# Side-chain replacements in a minibinder for heme oxygenase 1

Target, heme oxygenase 1 from Synechocystis sp.: MSVNLASQLREGTKKSHSMAENVGFVKCFLKGVVEKNSYRKLVGNLYFVYSAMEEEMAKFKDHPILSHIYFPELNRKQSLEQDLQFYYGSNWRQEVKISAAGQAYVDRVRQVAATAPELLVAHSYTRYLGDLSGGQILKKIAQNAMNLHDGGTAFYEFADIDDEKAFKNTYRQAMNDLPIDQATAERIVDEANDAFAMNMKMFNELEGNLIKAIGIMVFNSLTRRRSQGSTEVGLATSEG

Starting binder, 64 residues: MEKTAEEELVELFSKFLKKYHPDVVDNPEEVKGAIEYILGMFGPDPDEDSYEEFIEILEEILNE

Backbone model:
């Protein structure tokens, strides 16, 4: 008894798809105006979210529903640990902090696992399917934006997947083959919409952090310039 | 002659990459993948409205 879950997720989450509340982040990232100390906070939140989801999925690897979509090749935890070590150094476990939006997301994943583990399909869908779209250009954009030479971009790669497009098709087929009824499919779609909302809140936090960091840099530049009294030589134009 | 929003976005993103990230290989398949990855941050199954939102962002960037 199969439902077309891939189609229901696509159709049922359409209204949750919006860049409008995160336009500032998207512009900053694409134009290469991204600051390392702000970016690593997003990496930290992703580490906590993916770690929680991947830990719970592993506990349910033999579950009658979740076993069909359990693919450890998708695990992001190790790549995120490599990136956190790059951004924070060897003491990263003591230094990385989860944000309020990140904690809310982790809490929901843990609650789902404890009370309705079949809904973990929604979180797996929300995190991984976009990740499988091929991150090589995004890796280059991030490297250019933050002047990275030797790391910080492990998250954009799947070390254990040779063909991400083929794997994306395998994943969609696994969703359609889940042994679930229509009522369960509808609950999974509802949970996926909640996952998108929590994800957008995490990106909202990053955008706010980037705006503050850019504003502080502009303020410091103007203050140093005014302190030195350069009113007639070269104008004080902001640089982001 | 009518391009889909997706086709217009691919062309526009390629133009953006040539201007802002000229060191990136201009492979059409990788360009499509990057578009899907960026839109996938906000949901893995983008639609016509998502493509149009991204077009507006790119047009603003390219007109600066």

The site is mostly helical. The binder's second helix lies along target residues Asp131 to Leu138, and the following loop reaches target Arg10, Tyr125 and Arg172. Its first and third helices meet target Leu30, and the third also covers target Met19, Val23 and Val26. All structures and outcomes here are computed predictions, untested by experiment.

Each mutant is built on the best design so far, called the reference, and compared with it.

## 1. V24I+A34V+E36D+E64D

Binder Val24 and Ala34 touch target Ile137, Val24 also meets target Lys140, and binder Glu36 and Glu64 pair with target Lys168 and Lys31. The mutant scores far below the reference. No reliable complex emerges, so contacts cannot tell whether added bulk or shortened acids are responsible.

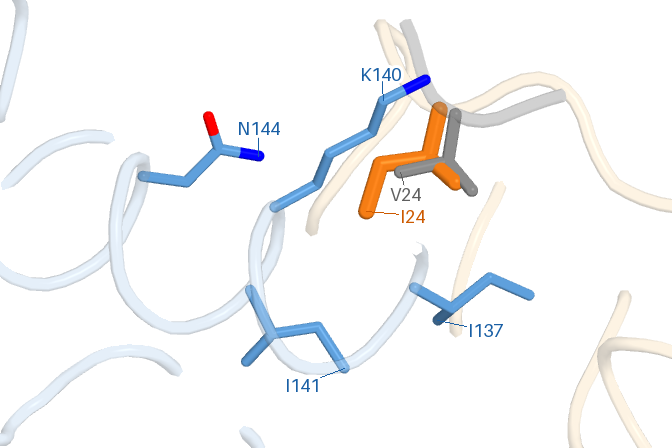
V24I beside target Ile137, Lys140 and Ile141, with the old side chain gray, the new one orange and target residues blue. The close-ups each come from a single predicted structure, whose polar contacts are dashed; the text follows the consensus of the predictions, so the two can differ.

## 2. L39M

Leu39, in the binder's second helix, rests against target Met19. The mutant scores level with the reference and is set aside. Met39 trades that packing for a backbone hydrogen bond to target His17, while binder Asp45 loses bonds to target His17 and Arg10. With binder Asp23 newly paired to target Lys140, gains and losses may cancel.

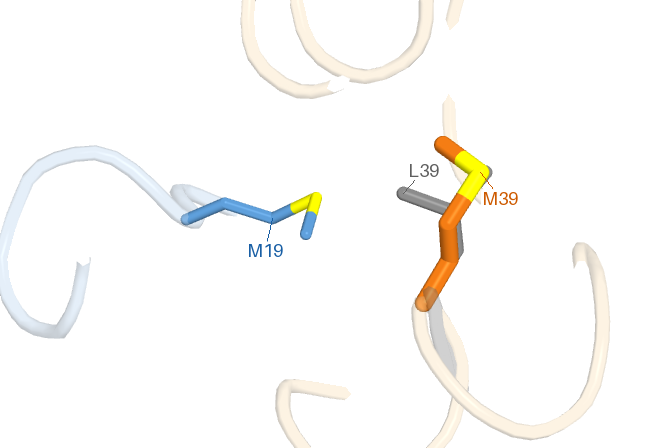
L39M beside target Met19.

## 3. P44A

Binder Pro44 sits in a loop against target Tyr125, Leu129 and Phe196. Scoring slightly above the reference, this mutant takes its place. Ala44 only grazes target His17, Tyr125 and Phe196, so packing does not explain the gain; a less constrained loop might.

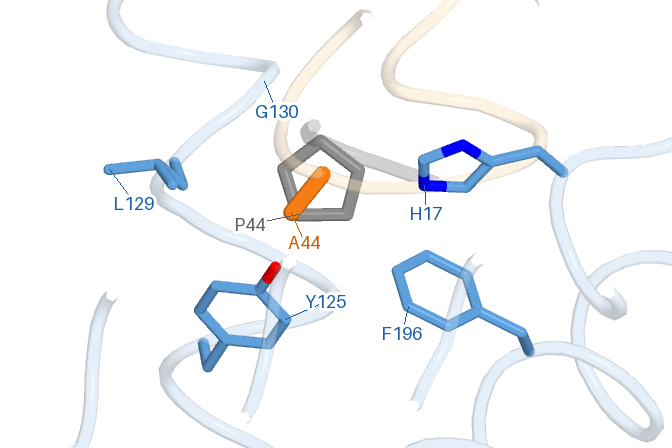
P44A among target His17, Tyr125, Leu129 and Phe196.

## 4. E30S+Y37M+D47N

Binder Glu30 touches target Ile137, and binder Asp47 forms a salt bridge with target Lys14. Binder Tyr37 lies among target Asp131, Gly134, Gly135, Leu138 and Tyr156. This combination scores below the reference. Met37 keeps much of the packing, but Ser30 hardly reaches the target, and Asn47 exchanges the bridge for a hydrogen bond to the Lys14 backbone. Binder Met41 and Phe42 also lose packing, so the cost may be shared.

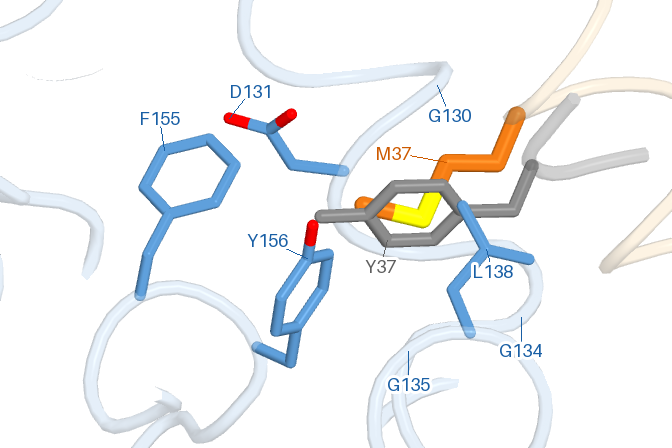
Y37M among target Gly130, Asp131, Leu138 and Tyr156.

## 5. Y37M

Binder Tyr37, lying between target Asp131 and Tyr156, is now replaced alone. The result scores about even with the reference, which stays. Met37 holds target Leu138 and Tyr156, suggesting that a flexible nonpolar chain can stand in for the ring. Mutant 4 therefore probably suffers from its other replacements or their combination.

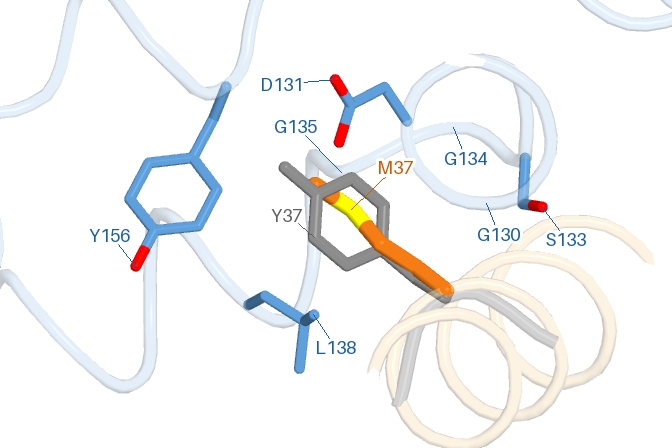
Y37M near target Gly134, Gly135, Leu138 and Tyr156.

## 6. Y37I+M41K+F54L

Binder Tyr37 meets target Leu138 and Tyr156. Binder Met41 touches target Phe203 and bonds through its backbone to target Asn199, while binder Phe54 covers target Met19 and Leu30. Together the replacements score far below the reference. The binder has no dependable placement. Burying a lysine charge beside Phe203 or branching the side chain at 37 could be costly, but neither is isolated here.

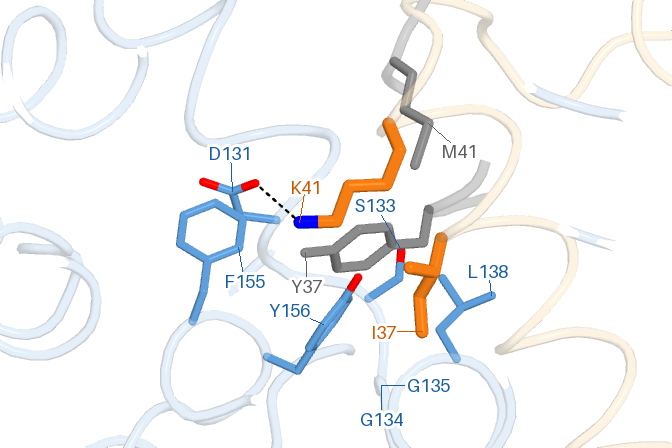
Y37I+M41K with target Asp131, Leu138, Phe155 and Tyr156.

## 7. D45P

In the binder loop, Asp45 forms salt bridges with target Arg10 and Arg172. Proline here scores below the reference. It contacts target Thr13, Lys14 and Ser16 instead. The likely cost is leaving both arginines without their acidic partner, perhaps compounded by a stiffer backbone.

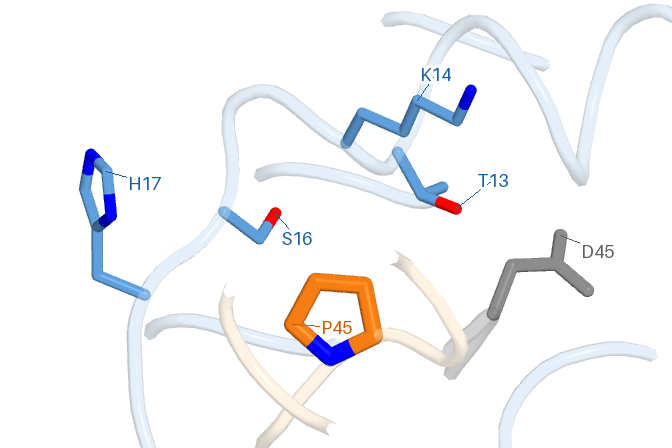
D45P near target Thr13, Lys14 and Ser16, with the old binder laid onto the new pose.

## 8. G33H+Y37S+F42H+I61W

Binder Gly33 skims target Ser133 and Gly134, and binder Tyr37 reaches target Leu138 and Tyr156. Binder Phe42 touches target Met19, Asn22 and Val26; binder Ile61 touches target Lys27, Leu30 and Lys31. The mutant scores on a par with the reference and is not kept.

His33 reaches target Lys165, and Ser37 hydrogen-bonds to the backbone of target Gly130. His42 and Trp61 both add target Val23, and His42 also meets target Met200. These contacts may offset the lost tyrosine packing.

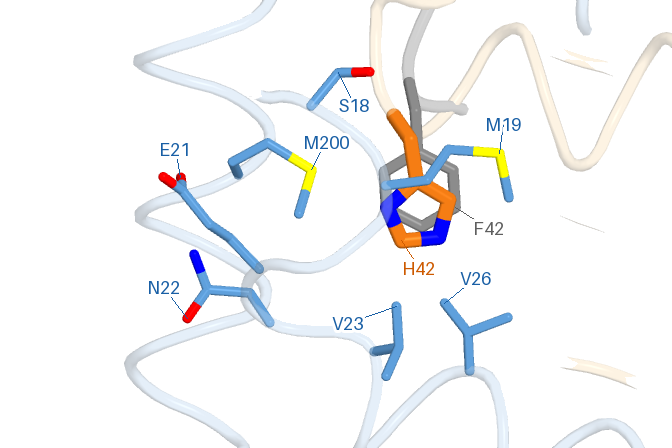
F42H among target Met19, Val23, Val26 and Met200.

## 9. Y37M+G40T+M41Q+F54L

Binder Tyr37 lies against target Leu138 and Tyr156, and binder Gly40 skims target Thr126 and Gly130. Binder Met41 meets target Asn199 and Phe203, and binder Phe54 spans target Met19 and Leu30. This mutant scores above the reference, and all four replacements carry forward.

Met37 retains Leu138 and Tyr156, Gln41 preserves the methionine's contacts, Thr40 touches the target only lightly, and Leu54 keeps just Met19. Binder Ala34 and Ala44 gain packing on target Leu138 and Arg10, respectively. Since Y37M alone is neutral, the gain probably involves the others, perhaps through a small shift of the helix.

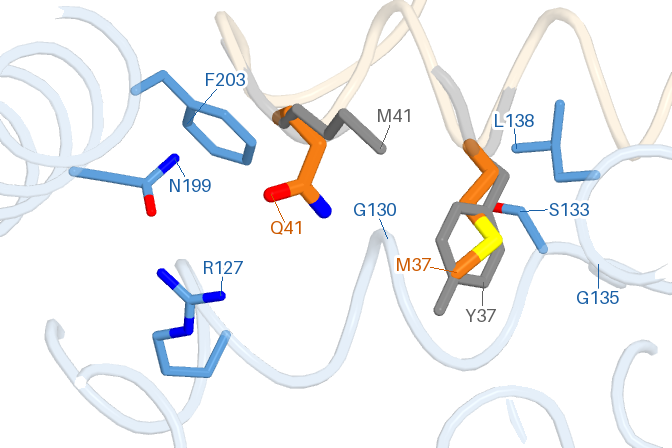
Y37M+M41Q with target Arg127, Leu138, Asn199 and Phe203.

## 10. E36D+I38M+A44P+E64D

Binder Glu36 pairs with target Lys168, and binder Glu64 with target Lys27 and Lys31. Binder Ile38 touches target Leu138, and binder Ala44 touches target Arg10 and Tyr125. The set scores below the reference. Met38 and Pro44 widen their packing, but the shorter acids lose the bridges to Lys168 and Lys27. Lost charge pairing or renewed loop stiffness may outweigh the added contact.

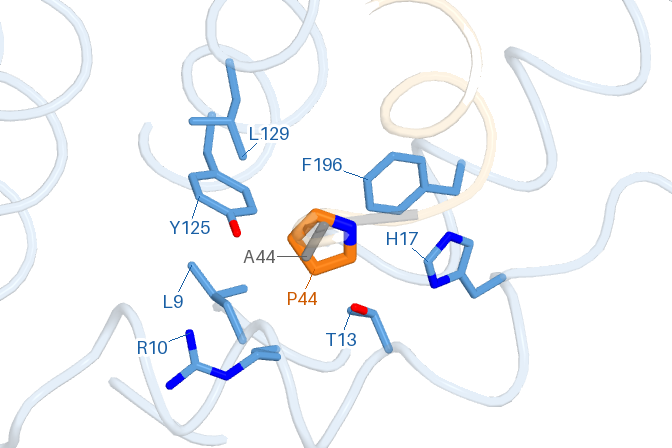
A44P among target Arg10, Thr13, Tyr125 and Phe196.

## 11. M37Y+T40S+A44P

Binder Met37 contacts target Leu138 and Tyr156, binder Thr40 grazes target Gly130, and binder Ala44 meets target Arg10 and Tyr125. The mutant scores about the same as the reference, which stands. Tyr37 regains target Asp131 and Gly135, Ser40 settles on Gly130, and Pro44 regains target Leu129 and Phe196. Any penalty for proline is apparently small or offset here.

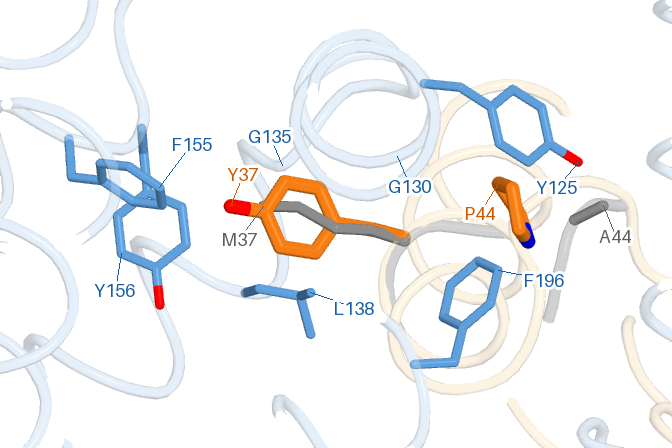
M37Y+A44P with target Tyr125, Leu138, Tyr156 and Phe196.

## 12. M37I

Binder Met37 extends from the second helix to target Leu138 and Tyr156. Isoleucine scores below the reference. It keeps Leu138 and adds target Ser133 but misses Tyr156, while binder Phe42 and Ala44 lose packing. Serine also misses Tyr156 in the neutral mutant 8, so reach may not be the whole explanation. Branching next to the backbone probably fits poorly here.

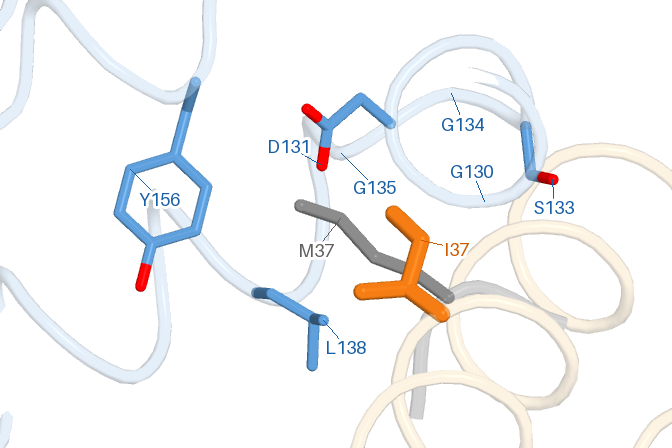
M37I beside target Ser133, Leu138 and Tyr156.

## 13. V31F+G33S+A34L+Q41Y

Binder Val31 and Ala34 touch target Ile137, with Ala34 also against target Leu138. Binder Gly33 skims target Ser133 and Gly134, and binder Gln41 meets target Asn199 and Phe203. The result scores far below the reference, and its binding arrangement is too uncertain to read. Every replacement adds bulk to a closely fitted helix, making crowding a plausible cause.

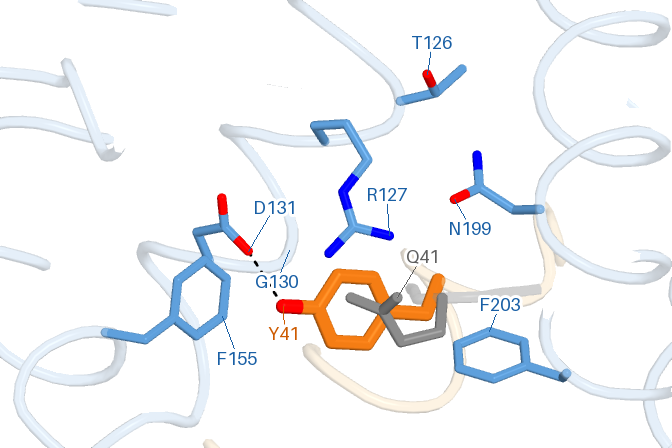
Q41Y near target Arg127, Asn199 and Phe203.

## 14. A34V+E36D+T40G

Binder Ala34 nestles against target Ile137 and Leu138, binder Glu36 pairs with target Lys168, and binder Thr40 brushes target Gly130, Ser133 and Phe196. This mutant scores far below the reference. No trustworthy complex is predicted. Gly40 occurs in earlier references and Asp36 allows a defined complex in mutant 10, so suspicion falls on Val34, which may lack room.

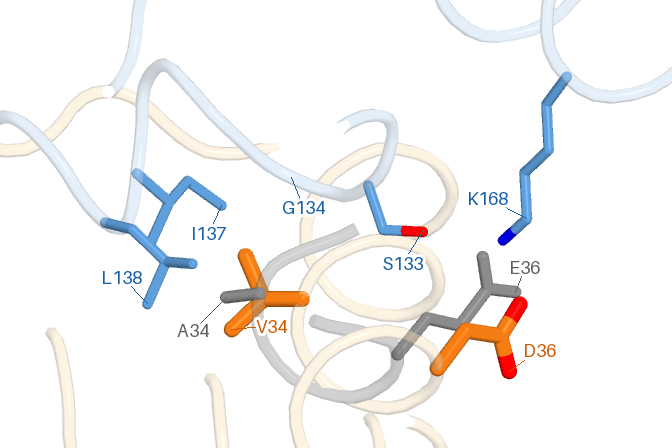
A34V+E36D with target Ile137, Leu138 and Lys168.

## 15. V24I+E36D+D47N

In the binder's loops, Val24 lightly touches target Ile137, Lys140 and Asn144, and Asp47 only brushes target Lys14. Binder Glu36 pairs with target Lys168. The combination scores above the reference and replaces it.

Ile24 packs against target Lys140 and Ile141, Asn47 against Lys14, and binder Ala44 against target Thr13. Closer loop packing may outweigh the bridge that Asp36 gives up, though no replacement is isolated. Because V24I+E36D also appears in mutant 1, this result adds to the case against Val34.

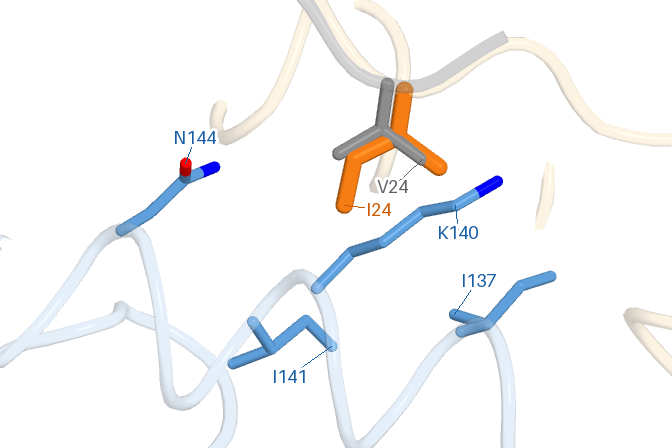
V24I beside target Ile137, Lys140, Ile141 and Asn144.

## The resulting design

Mutant 15 is the best overall and scores far above the start. It carries V24I+E36D+Y37M+G40T+M41Q+P44A+D47N+F54L, and its interface is predicted with confidence.

Final sequence: MEKTAEEELVELFSKFLKKYHPDIVDNPEEVKGAIDMILTQFGADPNEDSYEELIEILEEILNE

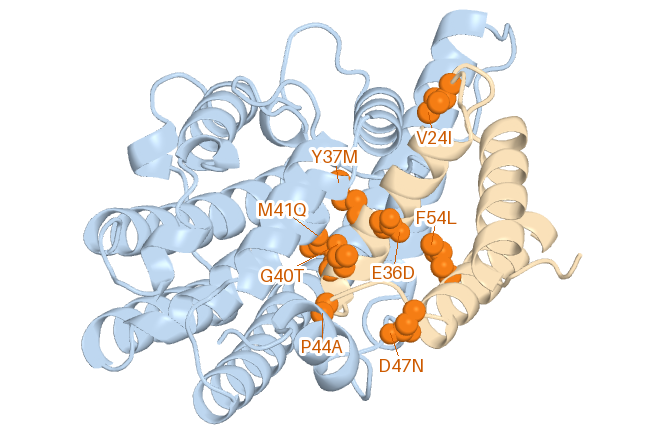
The whole final complex, with the target pale blue, the binder pale orange and side chains that differ from the start as orange spheres.

## What the target wants

The predictions favor a close, largely nonpolar fit against target Ile137 and Leu138, supplied by binder Val31, Ala34, Met37 and Ile38. Methionine and tyrosine serve about equally at binder position 37, and glutamine or methionine fits at 41 beside target Phe203. Binder Phe42, Ile57 and Ile61 cover the hydrophobic patch formed by target Met19, Val23, Val26 and Leu30.

Around this core, the favored design keeps an acid at binder position 45 for target Arg10 and Arg172, and glutamates at 60 and 64 for target Lys27 and Lys31. In the binder's loops, alanine has a slight edge at 44, while Ile24 and Asn47 are supported only as part of a combination.

The predictions argue directly against isoleucine at binder position 37 and proline at 45. Enlarging Ala34, or placing lysine or tyrosine at 41, also looks risky, although those replacements appear only alongside others. On the second helix, keeping the close fit appears to matter more than adding bulk.